Scientist: The target is a phosphatase from Hahella, possibly a single domain of it: MTDDVSLLLPNLRRPQPELFTCGLPAPDDFPHIRAAGVKTVVSLCQPHETPLLNAFPVDDQGLQLFNIPVAGPQDLTEANARALADILNESENCPVLVHCMSSNRVGALLALKAFFVDGASVEEALDAGCAGGLTGLEPEVRRLLTAAAPQTC

The starting design is an 82-residue minibinder: SRLQKLENDEAELIMAIEDFREYMESPAEMRQAIVDSGDTSAAAEAQKAKLLKLIGAARAFREQTKVDLVETQRQVVEERNN

Predicted complex (target, then binder):
């Protein structure tokens, strides 16, 4: 999609045709996100993480907004992964952009979604997470998924 | 418990410090790519200025978060000693 080139978003990725992932957009990025055809923005940020946005006016008119706060590793849960999946699996919401500060937590939660919701193996889930921005949380996600995985023969 | 709350706060601050560091990498790379392209249009100059402001803000918040982490770690030690 040529509109991807006009979006100068931190760590922008497109792991699936209807899914964008990135780090925290600046306030003046939101009209551009809307113009690129995105219908829904999901933030994994906590309120205190958005002081970068407080320095600038935000114009998010015409976007559907959801927040699934992931404050730390304790919020990397199956419940949050299913909440994200419910948003992503509704075609009326698509295209969807999911962000946190750097995209690391987005990638982490996408890995959990791939594992718990999509039925992926641990390694497939980690690959899906990396495609969505998983970086420094990879060891924690690997531990969580390995502990939850059935024992293989 | 108060100790569990403090330990969760500590973990959140540690993660935030790394998240700010990772966040800054992409705007820094984006700005450098504009510099390397030689594009001096008004739009390119505005985008470089925006990227610098974002990097500066993130750096400032990361430094404040480090200060908060030190205080939270002090409180964790104090609570464990009670």

Where do they meet?

Colleague: Binder helix 1 lies across target loops carrying L8 to N11, A71 and G72, M101 and S102, and T135, and reaches the target's helical Q74, R105 and L137. Binder helix 2 adds contacts around target A26, D28 and D29. All structures and outcomes here are model predictions, not experimental results.

Scientist: The first step changes binder Y to K at position 23 and S to N at position 26. What happens?

Colleague: Both sit in helix 1. Y23 rests against target P10, L24, M101 and S102, while S26 touches target P10 and hydrogen-bonds to the backbone of N11. The modelled interface deteriorates sharply, so the start remains the incumbent, our best design so far. No reliable pose emerges. Lysine may be poorly suited to that largely nonpolar patch, but the two effects cannot be separated.

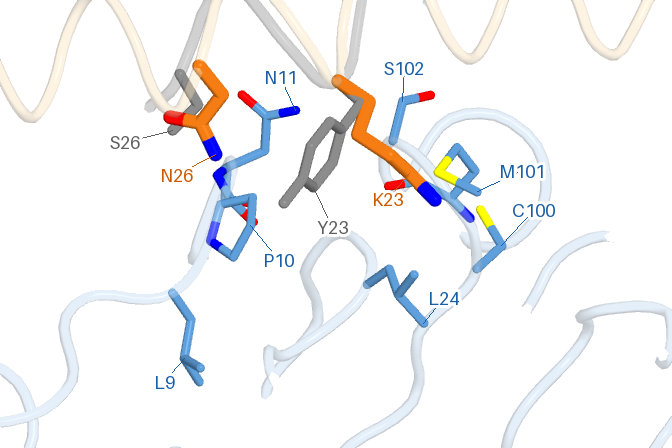
Y to K at position 23 and S to N at position 26, overlaid on the earlier pose, with old side chains gray, new ones orange, and target residues including P10, N11 and M101 blue. These views use one predicted model apiece and draw its polar contacts as dashes; some don't hold up in repeat predictions, and the text doesn't count them.

Scientist: What about M to E at position 15?

Colleague: Binder M15, in helix 1, nestles against target G72, R105 and L137. Computed binding goes down steeply, and the binder cannot be placed with confidence. Despite the nearby arginine, this spot probably needs nonpolar packing more than a negative charge.

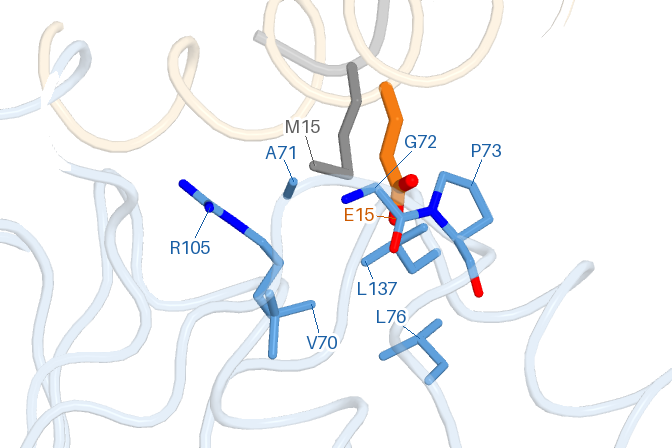
M to E at position 15, overlaid on the earlier pose near target G72, R105 and L137.

Scientist: And E to H at position 22?

Colleague: Further along that helix, E22 hydrogen-bonds to target S102 and T135. The mutation is predicted to be deleterious, leaving the pose uncertain. A carboxylate may suit these hydroxyl-bearing partners better than a histidine ring does.

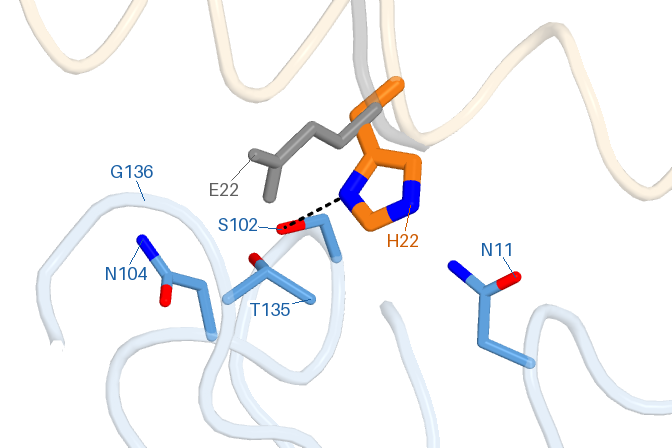
E to H at position 22, beside target S102 and T135.

Scientist: How does E to V at position 12 fare together with A to Y at position 58?

Colleague: E12, in helix 1, touches target A71 and hydrogen-bonds to Q74. A58, in helix 2, has no consistent target partner. The pair badly underperforms in silico and gives no dependable pose. Either a lost hydrogen bond or crowding by the tyrosine could be responsible.

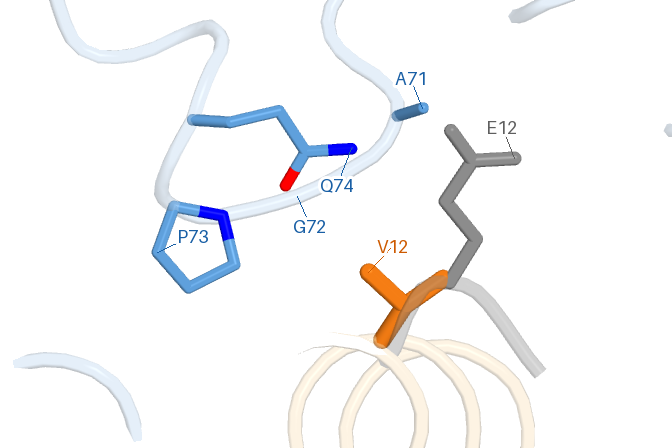
E to V at position 12, near target A71 and Q74.

Scientist: What about E to Y at position 12 with A to L at position 16?

Colleague: Binder E12 again starts against target A71 and Q74, while A16, a helical turn away, makes no lasting contact. The modelled interface improves greatly, and this becomes the incumbent. Y12 lies against target Q46, H48, E49 and A71, hydrogen-bonding to H48 and E49, and binder L16 also meets E49. The larger side chains plausibly fill unused space, though neither can be credited alone.

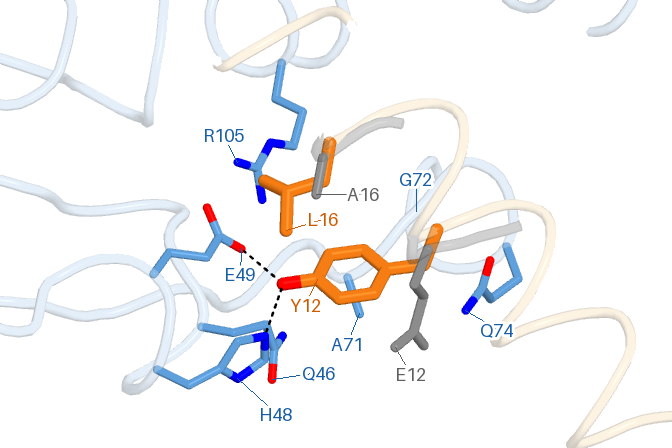
E to Y at position 12 and A to L at position 16, with target Q46, H48, E49 and A71.

Scientist: What does D to G at position 19 do?

Colleague: D19, in helix 1, touches target M101, hydrogen-bonds to N104 and forms a salt bridge with R105. Computed binding goes far down, with no trustworthy pose. Glycine has no side chain for those interactions and may also loosen the helix.

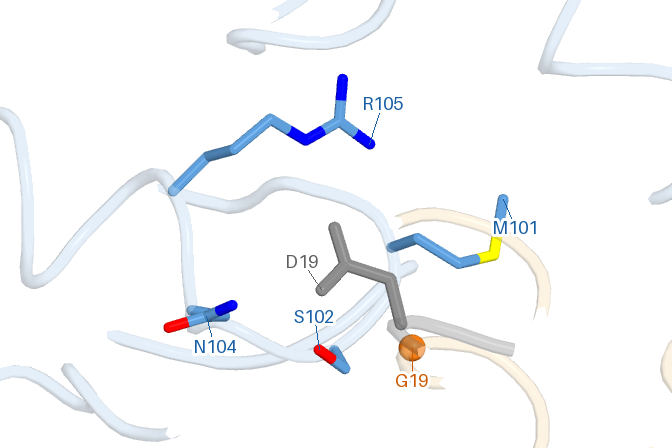
D to G at position 19, facing target M101, N104 and R105.

Scientist: Suppose N to D at position 8 comes with E to L at position 22?

Colleague: Binder N8, early in helix 1, touches target Q74, and binder E22 has its hydrogen bonds to target S102 and T135. This variant underperforms the incumbent in silico. D8 still meets Q74, but L22 merely rests against S102. Losing the glutamate's bonds is a plausible cause, even though binder D19 picks up one to S102, but this step alone cannot establish that.

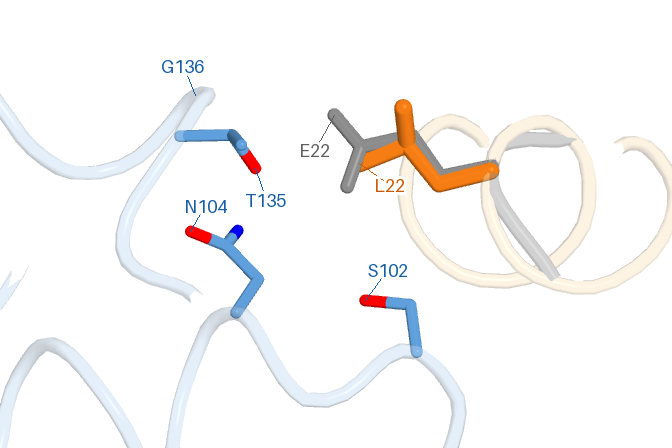
E to L at position 22, near target S102 and T135.

Scientist: And F to I at position 20?

Colleague: F20, in helix 1, leans on target M101. The mutation is predicted to be beneficial and is carried forward. I20 keeps that contact, binder D19 now packs against target N104, and binder F61 trades target P51 for H48 and E49. Perhaps the smaller hydrophobic side chain lets its neighbours settle more snugly.

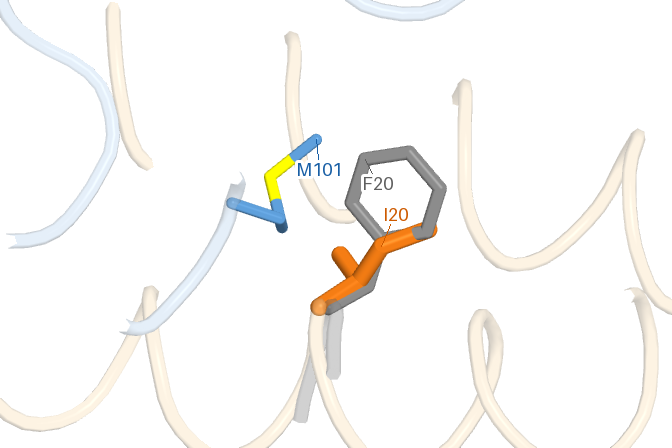
F to I at position 20, beside target M101.

Scientist: What does N to D at position 8 do alone?

Colleague: Binder N8 contacts only target Q74. The change is predicted to be neutral, so the incumbent stays. Aspartate keeps the contact, which suggests that the leucine at position 22 caused the earlier pair's decline.

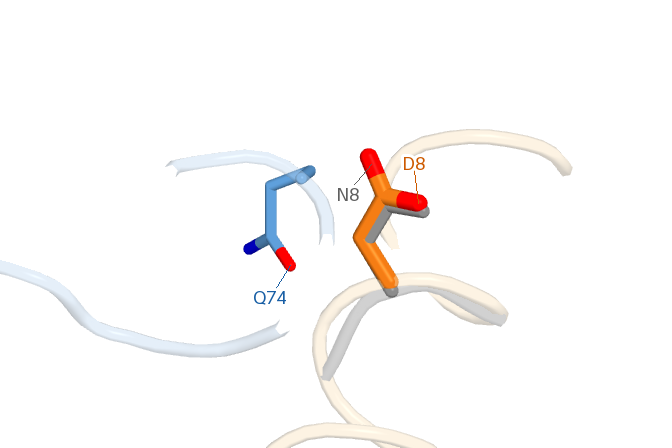
N to D at position 8, beside target Q74.

Scientist: How about D to L at position 19?

Colleague: Binder D19 sits against target M101 and N104, with its hydrogen bond to N104 and salt bridge to R105. The modelled interface deteriorates severely. Leucine touches all three but can form neither polar interaction, and binder M15 loses contact with R105. Filling the space is apparently not enough.

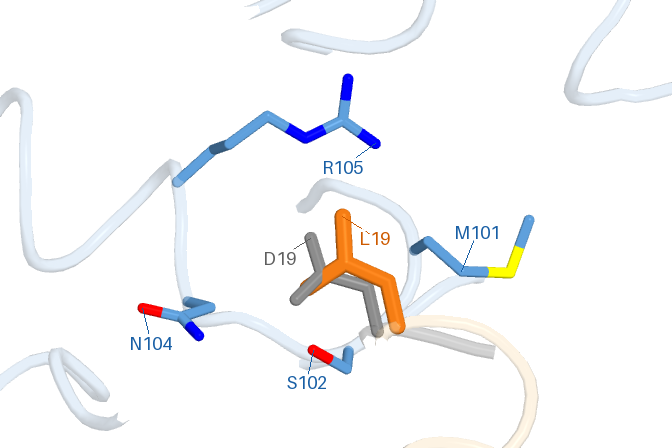
D to L at position 19, among target M101, N104 and R105.

Scientist: In helix 2, what follows from F to L at position 61?

Colleague: Binder F61 lies against target H48, E49 and M101. Computed binding holds about level, and the incumbent keeps phenylalanine. Leucine retains only the E49 contact, so the ring's extra reach seems to contribute little.

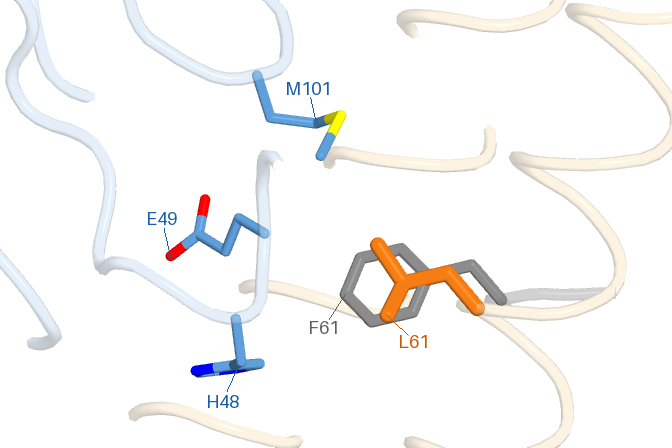
F to L at position 61, with target H48, E49 and M101.

Scientist: And D to E at position 19?

Colleague: The aspartate, as before, touches target M101 and bonds to N104 and R105. The variant roughly matches the incumbent in silico and is not adopted. E19 preserves the hydrogen bond and salt bridge and adds a bond to the R105 backbone, though it approaches the like-charged target E49. Set beside glycine and leucine, this points to the carboxylate as what matters.

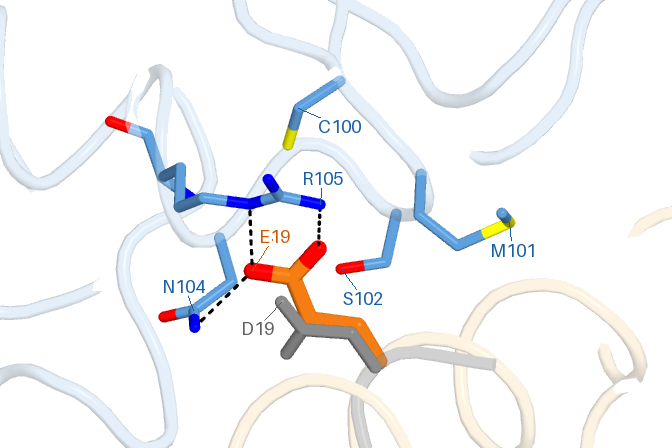
D to E at position 19, near target M101, S102, N104 and R105.

Scientist: What about N to H at position 8?

Colleague: The binder's asparagine rests on target Q74. The modelled interface is essentially unchanged, and N8 stays. Histidine touches Q74 too, so this contact appears to accept varied polar side chains.

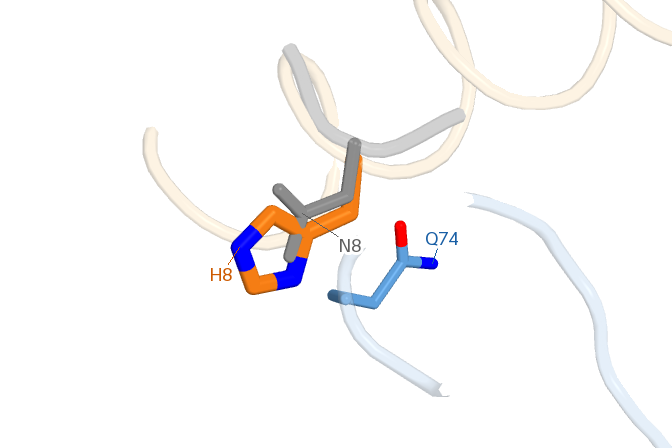
N to H at position 8, next to target Q74.

Scientist: How does L to K at position 16 fare?

Colleague: Binder L16 presses against target E49. The mutation is predicted to be strongly deleterious. Lysine only grazes E49 despite their opposite charges, binder Y12 loses its hydrogen bond to that residue, and binder D19 and F61 lose some packing. Leucine probably supports the surrounding contacts in a way that a flexible, charged side chain does not.

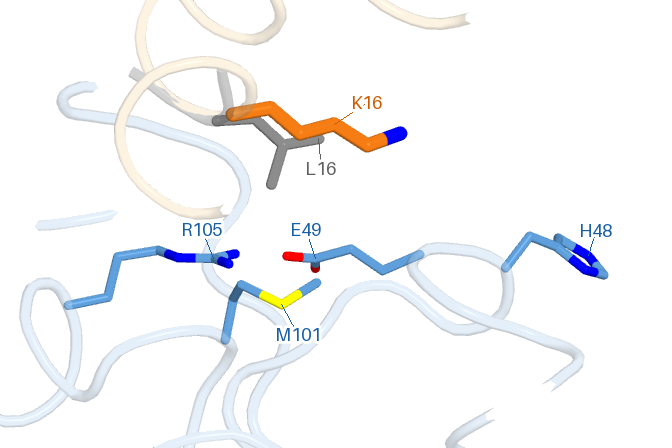
L to K at position 16, with target H48, E49, M101 and R105.

Scientist: And P to N at position 27?

Colleague: P27, in helix 1, has no regular contact with the target. Computed binding goes up, making this the incumbent. N27 itself only brushes target P10, but binder M30 gains contact with P10 and binder Q47 with target L8, while binder Y23 leaves target S102. The benefit may be indirect: proline lacks the backbone hydrogen that a helix uses, so replacing it could relax this stretch.

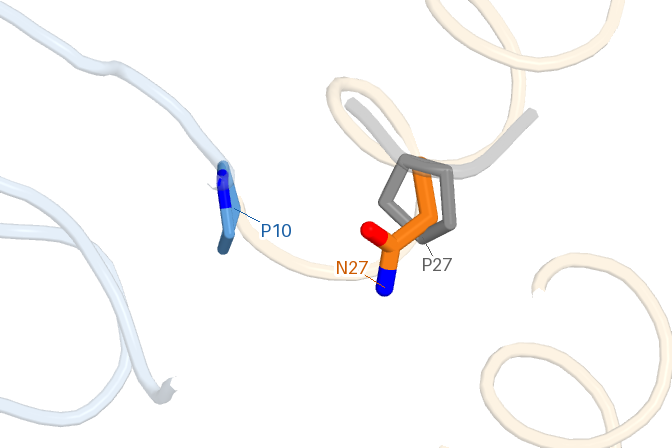
P to N at position 27, near target P10.

Scientist: What happens with Y to L at position 23?

Colleague: Binder Y23 covers target P10, L24 and M101. The step is predicted to be neutral, and tyrosine stays. Leucine reaches the same residues, suggesting that nonpolar bulk matters more here than the ring or its hydroxyl.

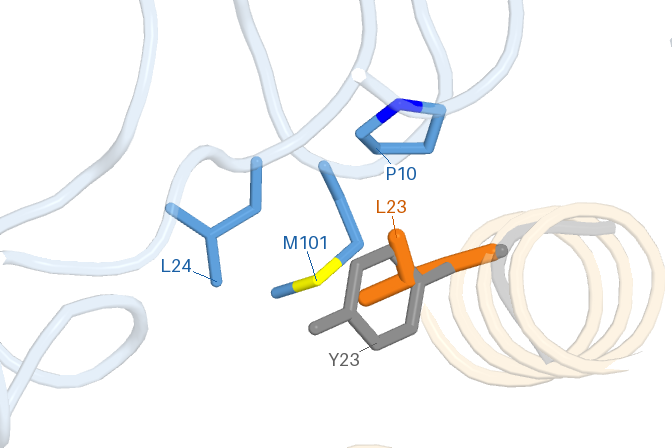
Y to L at position 23, against target P10, L24 and M101.

Scientist: Which design comes out best overall?

Colleague: The one carrying E to Y at position 12, A to L at position 16, F to I at position 20 and P to N at position 27. It far outperforms the start in silico and has a confidently predicted interface. Its sequence is: SRLQKLENDEAYLIMLIEDIREYMESNAEMRQAIVDSGDTSAAAEAQKAKLLKLIGAARAFREQTKVDLVETQRQVVEERNN

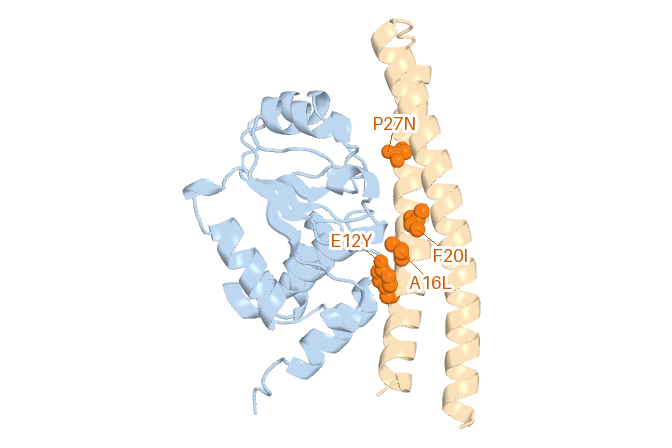
The whole final complex, with the target pale blue, the binder pale orange and side chains that differ from the start as orange spheres.

Scientist: So what does this target want from a binder?

Colleague: The predictions favor a helix that combines acidic anchors with nonpolar packing. Binder position 19 wants aspartate or glutamate for target N104 and R105, and position 22 does best with glutamate for target S102 and T135. Around them, the favored residues are methionine at 15, tyrosine at 12 together with leucine at 16 by target E49, isoleucine at 20 against target M101, and tyrosine or leucine at 23 over target P10 and L24. Asparagine is preferred to proline at 27.

Binder positions 8 and 61 tolerate the substitutions tried. Binder K50 forms salt bridges with target D28 and D29, though no step tests their worth. The predictions argue against removing the carboxylates at 19 or 22, and against putting charge into the packing positions, as with glutamate at 15, lysine at 16 and possibly lysine at 23, even where an opposite charge on the target lies close by.